An aspartate on a short helix sits at the heart of this site on a putative acetyltransferase from Oceanospirillaceae, among exposed hydrophobic side chains and other acids. The binder is an antibody Fv. All structures and effects described here are computed predictions, and real binding may differ.

Target sequence: MDINLRQVRNTEFDAVYGILHENATWLLSRDILQWPLDWLESISPVIKTSIDAGLFYAVEIDNEVAAVCEIKTAPEILWGNNQTEALYIHKLAIRRKYSDYGLGRNILDLIKSKAKQKNINFLRLDCVAHNDKLREYYESCGFNLEGIVDAGEVNLALYELYIQR

Starting design: VH: EVQLVQSGAEVKKPGESLKISCKGSGYTFINHAIGWVRQMPGKGLEWMGFISPEEDATNYAPSFQGQVTISADKSISTAYLQWSSLKASDTAMYYCARLSSSRYNRAYNSWGQGTLVTVSS VL: DIQMTQSPSSLSASVGDRVTITCRASQSIYKTLAWYQQKPGKAPKLLIYAASKLQSGVPSRFSGSGSGTDFTLTISSLQPEDFATYYCQQVLTLPKTFGQGTKVEIK

Predicted complex (target, then binder):
């Protein structure tokens, strides 16, 4: 299986949104409100702007978009000090039919390679702190917990990966 | 303390324009969506739509799309609901409401006092 | 659009009674349901979010339950200040539809 990480085209909003919506719905069925559907709908213009700015990436399998993520160099305020150069990974979503393919680790490896090319030494991401399976997964990929942030009715776990050369 | 203060009651004639306001205080205005809710006399609550002030992005319920305009002025922490041509059927109480700062509480946890709009000839 | 049907449309009760109000969604909304209280001439007030979580400052006699399509608001011992109209709202997707309301009146 030959996979690459390519920028999403500005004609592919429906594919991106469909994968995000599919994942959000699956998480809701497991009582995990990582991406509330009304919130996802409300930020549709922001997603479109992010695609137009070249910040969304896709992985294809057999000419089909199998996964997406957003990669930024500017953090959300929850990281506080933004002097650390890092790639910030948001909205990493894999189509449910490809969930058992190990794509998550492969995508993270591709993002590591992108960071190396940019001389960036850190990857950062966050998730809902009570999503134990996702936290175990990120830790198995070499991410270290950097903190728990109170986001009101839920806590967010902040994770950072140091990229070894 | 979070407060939403709405403009005063309005008495209008059919065909007139109107813009009512909702001023937020005690929080960072751009971090919260503001929704608008209609309540016709003796009736229940109807969700009309909302604005996210940071993105200046709006969403409308289908029955209100093209009937009203929702907007905001970030410099004065104020959201607006506007009609270009009022109808008698627009007679109602109009509430603004603030979405929680948490992405994860999607209900409206602060409400304005309401603006009564009366449209009659 | 997701339709929300409340039952009953009104009920009469005495102080101290246990009151139960139901709300049914036209499709699964998981636990993304809110309950509001509205007194005459006043703005609505959030009571319950996420089907069962009590909003800060709301008395513990209010409780919510349910998941999927069927939800219940319970007032364990009705107080004089609880005579009001109650609304459910689905907050899963846009438009964020309300139920028709349930008026709780003094017997």
């Amino acid at each position: 299986m030959d996979i690459n990480l390519r920028q999403v085209r500005n004609t592919e909003f429906d594919a991106v949104y469909g994968i995000l919506h599919e994942n959000a719905t699956w998480l809701l069925s497991r009582d995990i409100l990582q991406w509330p559907l009304d919130w996802l709908e409300s930020i549709s213009p922001v997603i479109k702007t992010s695609i137009d700015a070249g910040l969304f990436y896709a992985v294809e399998i057999d000419n089909e978009v199998a996964a997406v993520c957003e990669i930024k160099t500017a953090p959300e305020i929850l990281w506080g000090n933004n002097q650390t150069e890092a790639l910030y990974i948001h909205k990493l979503a894999i189509r449910r039919k490809y969930s058992d393919y190990g794509l998550g680790r492969n995508i993270l490896d591709l993002i590591k390679s992108k960071a190396k090319q940019k001389n960036i030494n850190f990857l950062r991401l966050d998730c809902v702190a009570h999503n134990d399976k996702l936290r175990e997964y990120y830790e198995s990929c070499g991410f270290n917990l950097e903190g728990i942030v109170d986001a009101g009715e839920v806590n967010l776990a902040l994770y950072e990966l140091y990229i070894q050369r | 303390e979070v407060q939403l203060v709405q403009s005063g009651a309005e008495v209008k004639k059919p065909g007139e324009s109107l813009k009512i306001s909702c001023k937020g205080s005690g929080y960072t205005f751009i971090n919260h969506a503001i929704g608008w809710v209609r309540q016709m006399p003796g009736k229940g609550l109807e969700w009309m739509g909302f604005i996210s002030p940071e993105e200046d992005a709006t969403n409308y319920a289908p029955s209100f799309q093209g009937q009203v305009t929702i907007s905001a002025d970030k410099s004065i922490s104020t959201a607006y609901l506007q009609w270009s041509s009022l109808k008698a059927s627009d007679t109602a109480m109009y509430y603004c409401a603030r979405l929680s700062s948490s992405r994860y509480n999607r209900a409206y946890n602060s409400w304005g006092q309401g603006t009564l709009v009366t449209v009659s000839s | 659009d997701i339709q929300m049907t409340q039952s009953p449309s009104s009920l009469s009760a005495s102080v101290g009674d246990r009151v139960t109000i139901t709300c049914r969604a036209s499709q699964s909304i998981y636990k993304t349901l809110a309950w509001y209280q509205q007194k005459p001439g006043k703005a609505p007030k959030l009571l319950i979010y996420a089907a069962s979580k009590l909003q800060s400052g709301v008395p513990s006699r209010f409780s919510g339950s349910g998941s999927g399509t069927d939800f219940t608001l319970t007032i364990s011992s009705l107080q004089p200040e609880d005579f009001a109209t109650y609304y459910c709202q689905q907050v899963l997707t846009l438009p964020k539809t309300f139920g028709q309301g349930t008026k709780v009146e003094i017997k």

Numbering is sequential along each chain. Binder residues are marked VH or VL, and unmarked residues are the target's. At the start, the aspartate, D38, forms salt bridges with VH R106 and VL K96. The rest of CDR-L3 meets L37 and E41, CDR-H2 touches S42 and V46, and VH Y104 in CDR-H3 lies among L33, V154 and L156.

Suppose VL K96Y were present. Would the Fv be predicted to bind more poorly? Yes, far more poorly. The lysine pairs with D38, and with tyrosine in its place the Fv has no reliable modelled position on the target. A bulky neutral ring probably cannot replace that charge pairing. The start remains the working design.

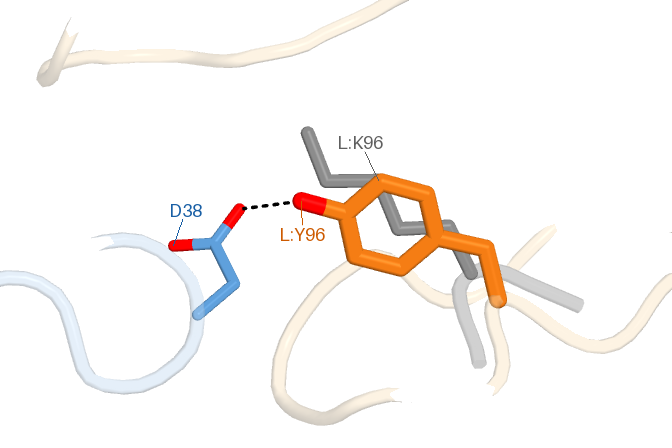
VL K96Y beside D38, with the old side chain gray, the new one orange and the target's residue blue. These views use one predicted model apiece and draw its polar contacts as dashes; some don't hold up in repeat predictions, and the text doesn't count them.

Is predicted binding better after VL L92Y, or not? It is worse, and the edit is dropped. Like the leucine, the tyrosine touches L37 and keeps a backbone hydrogen bond with D38. It also reaches L28, but the Fv shifts, which suggests that making room for the ring costs more than the added contact returns.

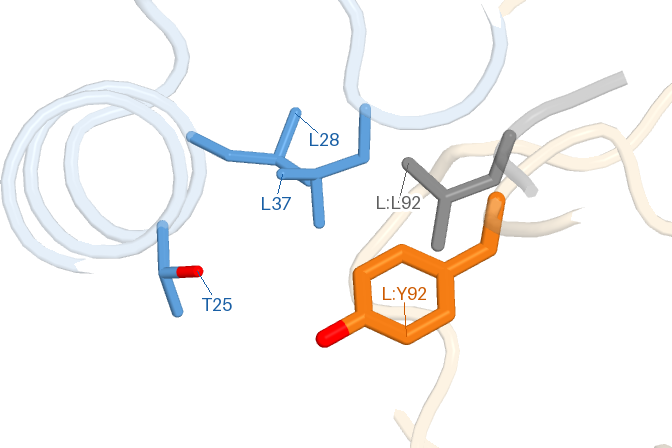
VL L92Y with the target's T25, L28 and L37.

Does VH S52L + VL T32S + VL T93H weaken or strengthen the modelled association? It strengthens it, and this becomes the working design. VH L52 rests against S42, where the serine had no lasting contact. VL H93 hydrogen-bonds to E41 as the threonine did and also lies against it. VL S32 gives up a faint touch on L28, which VL L92 now meets. Closer packing along the helix may explain the gain, though no edit can be credited alone.

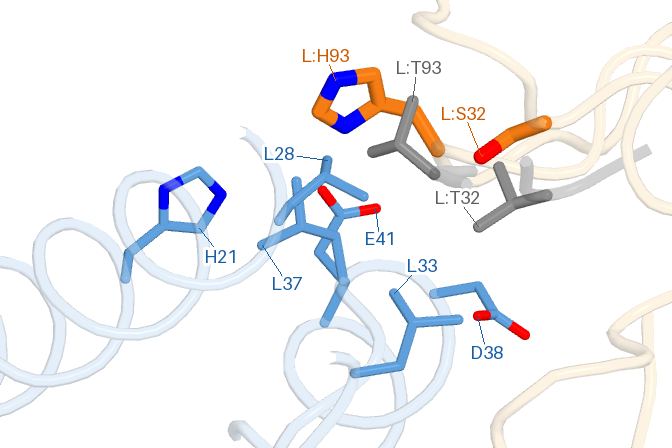
VL T93H and VL T32S near the target's L28, L37, D38 and E41.

If VH P53L were added, would we expect a poorer binder? No, one about as good as before. Neither side chain at this CDR-H2 position makes lasting contact. Elsewhere, VH E55 gains contact with I43, while VH L52 leaves S42 and VH R103 loses a hydrogen bond to the Q34 backbone. These changes may offset each other, and the proline stays.

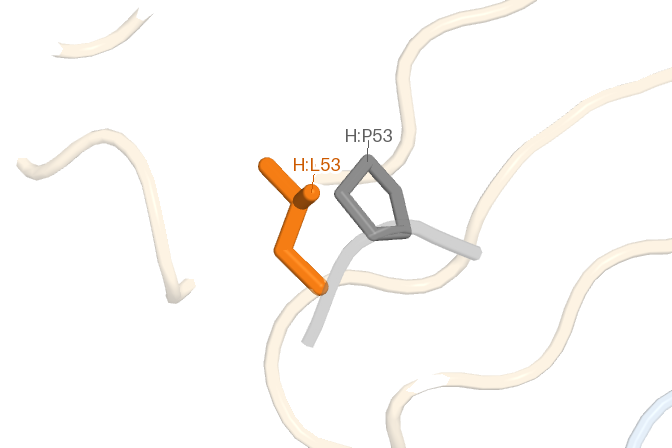
VH P53L, with no target residue near enough to draw.

Is computed binding better after VL K96Y on this newer working design, or not? It is far worse. The lysine's salt bridge to D38 is removed again, and no dependable complex emerges. The edits gained nearby apparently cannot make up for it, so the lysine is kept.

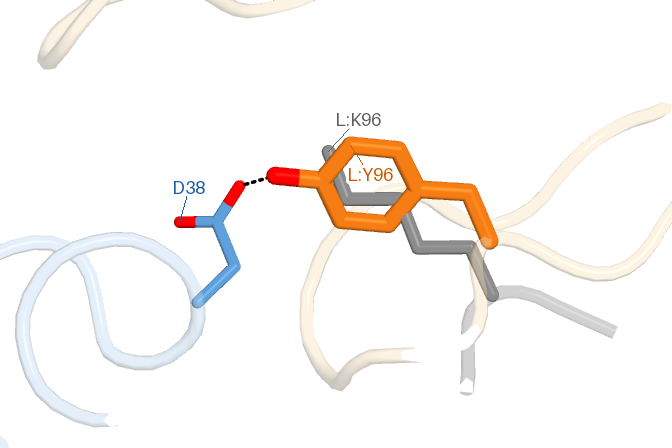
VL K96Y next to the target's D38.

Does VH L52W + VH E54G + VL H93T weaken or strengthen the predicted association? It weakens it, and the design is set aside. VH W52 touches W39 and hydrogen-bonds to S42, replacing the leucine's packing. VH G54 loses a glancing contact with I77, and VL T93 keeps the hydrogen bond to E41 without lying against it. Lost packing or a more flexible CDR-H2 could outweigh what the tryptophan adds, but the causes cannot be separated.

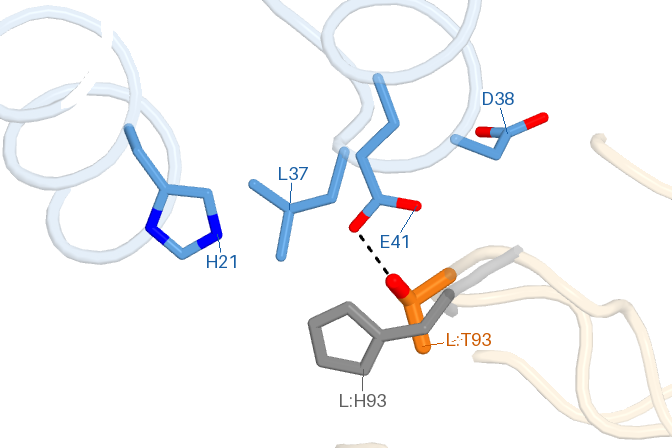
VL H93T with the target's H21, L37, D38 and E41.

Suppose VH S100F + VH S102I + VL L92N were present. Would the modelled binder be poorer? No, better, and all three edits enter the working design. VH I102 lies against W39, whereas the serine touched E153. VH F100 makes no lasting contact. VL N92 gives up packing with L28 and L37 but retains the backbone bond to D38.

The Fv shifts: VH R103 gains W39 and VH Y104 engages Q34, while VH L52 and VH N59 ease off S42 and VL Y30 leaves S29. Covering the tryptophan's nonpolar ring with CDR-H3 is a plausible benefit, although the result belongs to the edits together.

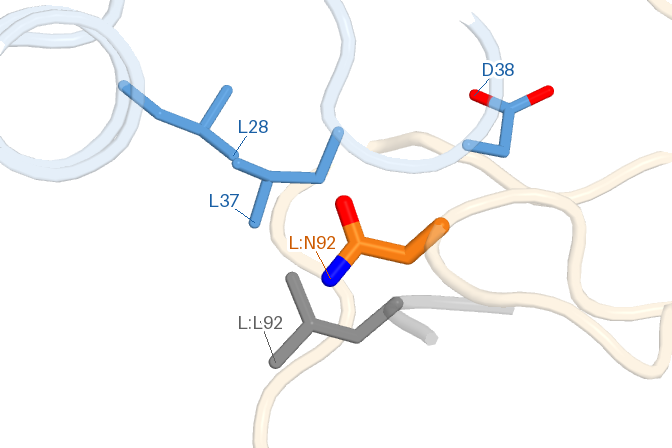
VL L92N beside the target's L28, L37 and D38.

Is predicted binding better after VH R103T + VH R106K + VL A50P, or not? It is much worse, with no trustworthy placement of the Fv. In the working design, which stands, VH R103 covers P36 and W39, VH R106 bridges D38 and E153, and VL A50 touches E153. Lysine retains the charge but lacks arginine's broad hydrogen-bonding head, so it may not span both acids. The short threonine or a proline-distorted CDR-L2 could also be responsible.

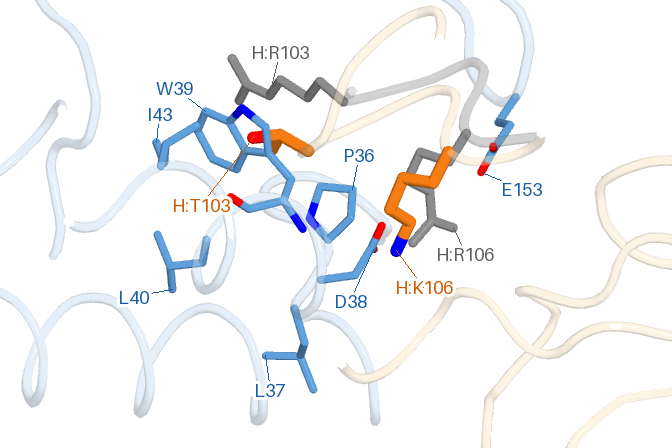
VH R106K and VH R103T laid onto the earlier design's pose, near P36, D38, W39 and E153.

Does VH R103S + VL K31N + VL L94I weaken or strengthen the computed association? It weakens it greatly, leaving the complex uncertain, and none of the edits is kept. Serine is probably too short to cover P36 and W39 as VH R103 does. Asparagine cannot reproduce the salt bridge from VL K31 to D31, and isoleucine branches close to the VL L94 backbone that bonds to E41. Any of these may contribute.

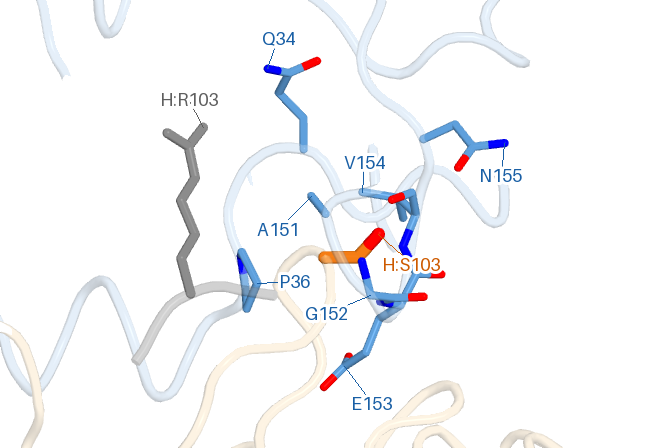
VH R103S superimposed on the earlier design's pose, with Q34, P36 and the target's A151 to N155.

With VH I102R + VH Y104P + VL Y30W present, would we expect a poorer binder? Yes, a far poorer one, with no settled position on the target, so the working design stays. VH Y104 normally nestles among P36, A151, V154 and L156 and shares a backbone hydrogen bond with E153. Proline has neither the aromatic ring nor a backbone NH, making it a likely culprit. However, this design also puts a charge where VH I102 meets W39 and a larger ring where VL Y30 meets L28.

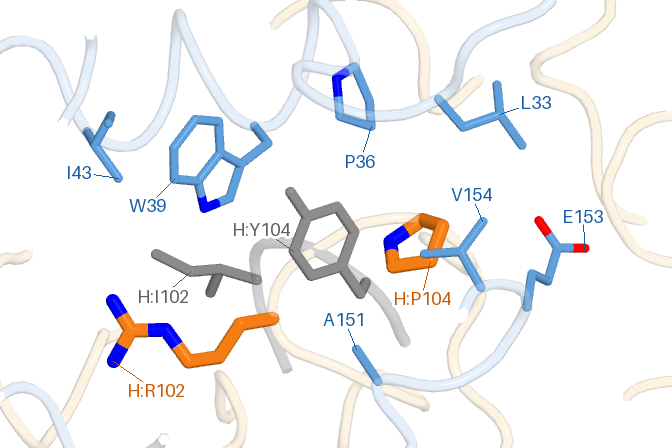
VH Y104P and VH I102R among the target's L33, P36, W39, E153 and V154.

Is modelled binding better after VH R103M, or not? It is essentially unchanged, and the arginine is retained. Methionine keeps the contact with W39 but loses P36 and the hydrogen bond to the Q34 backbone, while VH N59 picks up S42. The charge here therefore seems dispensable, at least when a long side chain still reaches the tryptophan.

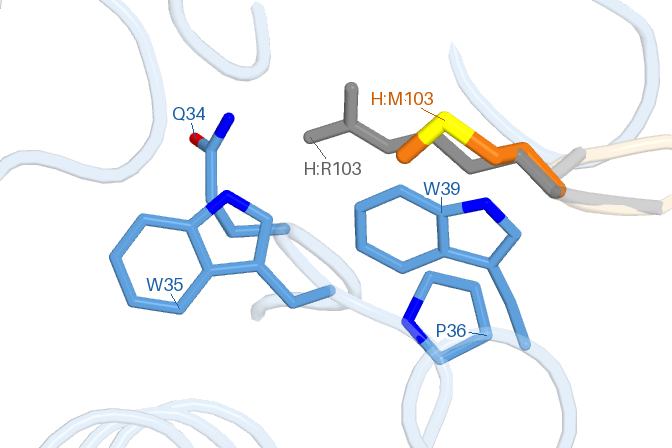
VH R103M with the target's Q34, W35, P36 and W39.

Does VL V91I + VL N92T + VL L94Y weaken or strengthen the predicted association? It weakens it sharply, yielding no credible complex, and the design is discarded. Before the edits, VL V91 grazes D38, and the backbones of VL N92 and VL L94 bond to D38 and E41 respectively. Such bonds depend on loop shape, so added bulk and branching may disturb them even though the backbone atoms remain.

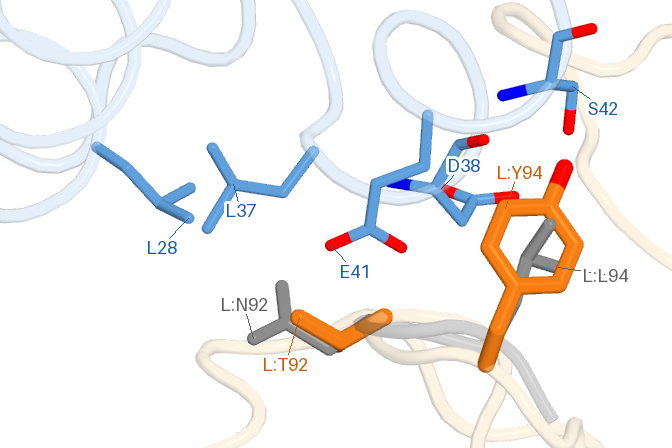
VL L94Y and VL N92T placed on the earlier design's pose, near L28, L37, D38, E41 and S42.

Suppose VH L52F + VH N105L + VL K96L were present. Would the computed binder be poorer? Yes, much poorer, and too uncertain to place, so these edits are left behind. VH L52 only brushes S42, as VH N105 does A151 and E153, whereas VL K96 pairs with D38. Losing that charge is the likeliest cause, given the tyrosine results at the same position, though the VH edits may add to it.

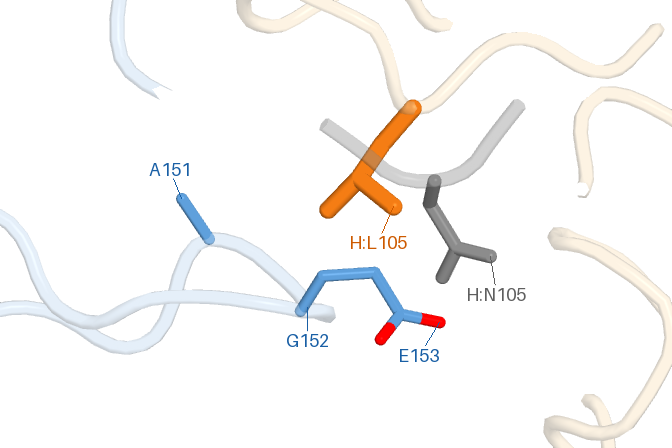
VH N105L beside the target's A151, G152 and E153.

Is predicted binding better after VH N31E, or not? Better, yes, and the edit joins the working design. The asparagine in CDR-H1 has no lasting target contact, and the glutamate only just reaches I77. VH R106 also loses its packing against D38 while keeping the salt bridge. These small changes do not explain the gain.

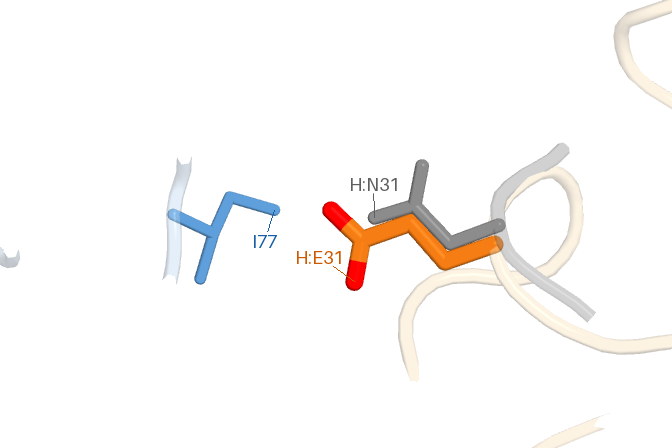
VH N31E near the target's I77.

Does VH S101G + VH A107N + VL K96Y weaken or strengthen the modelled association? It weakens it severely, with no reliable complex, and the working design is unchanged. Neither VH position holds the target beforehand, though both could influence the shape of CDR-H3. VL K96Y removes the salt bridge to D38 and is very damaging alone, so it may well account for the result.

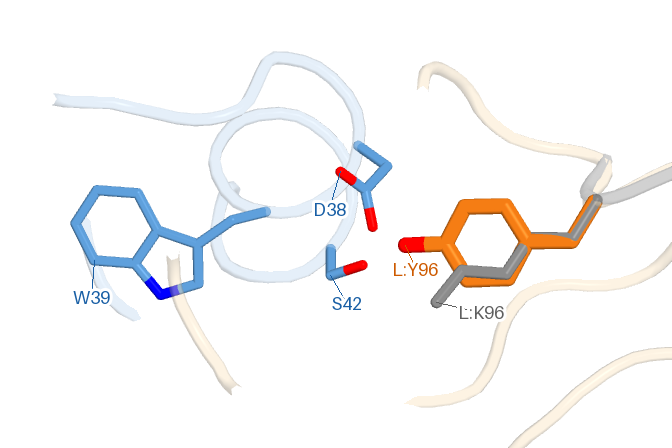
VL K96Y overlaid on the earlier design's pose, with the target's D38, W39 and S42.

The best design overall carries VH N31E + VH S52L + VH S100F + VH S102I + VL T32S + VL L92N + VL T93H. It is predicted to bind far better than the start, with a confidently modelled interface.

Final design: VH: EVQLVQSGAEVKKPGESLKISCKGSGYTFIEHAIGWVRQMPGKGLEWMGFILPEEDATNYAPSFQGQVTISADKSISTAYLQWSSLKASDTAMYYCARLFSIRYNRAYNSWGQGTLVTVSS VL: DIQMTQSPSSLSASVGDRVTITCRASQSIYKSLAWYQQKPGKAPKLLIYAASKLQSGVPSRFSGSGSGTDFTLTISSLQPEDFATYYCQQVNHLPKTFGQGTKVEIK

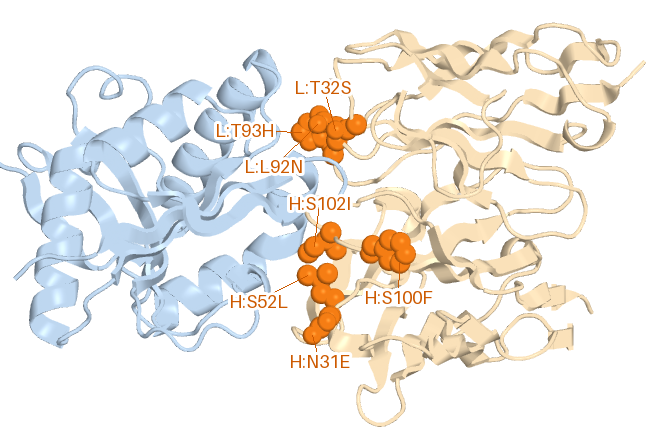
The whole final complex, with the target pale blue, the binder pale orange and the side chains that differ from the start as orange spheres.

The predictions favor a binder that meets this target's acids with positive charge. The clearest case is lysine at VL 96, facing D38. Arginine at VH 106 between D38 and E153, and lysine at VL 31 against D31, fit the same pattern, although they are only edited alongside other positions.

Around these charges, the favored designs cover nonpolar surface: tyrosine at VH 104 among L33, P36, V154 and L156, isoleucine at VH 102 on W39, and a long side chain, arginine or methionine, beside it at VH 103. They also keep the CDR-L3 backbone bonded to D38 and E41, with histidine at VL 93 against E41. Glutamate at VH 31 helps for reasons that remain unclear.

The predictions argue against neutralizing VL K96 or putting tyrosine at VL 92 and, less directly, against shortening VH R103, placing proline at VH 104 or crowding CDR-L3.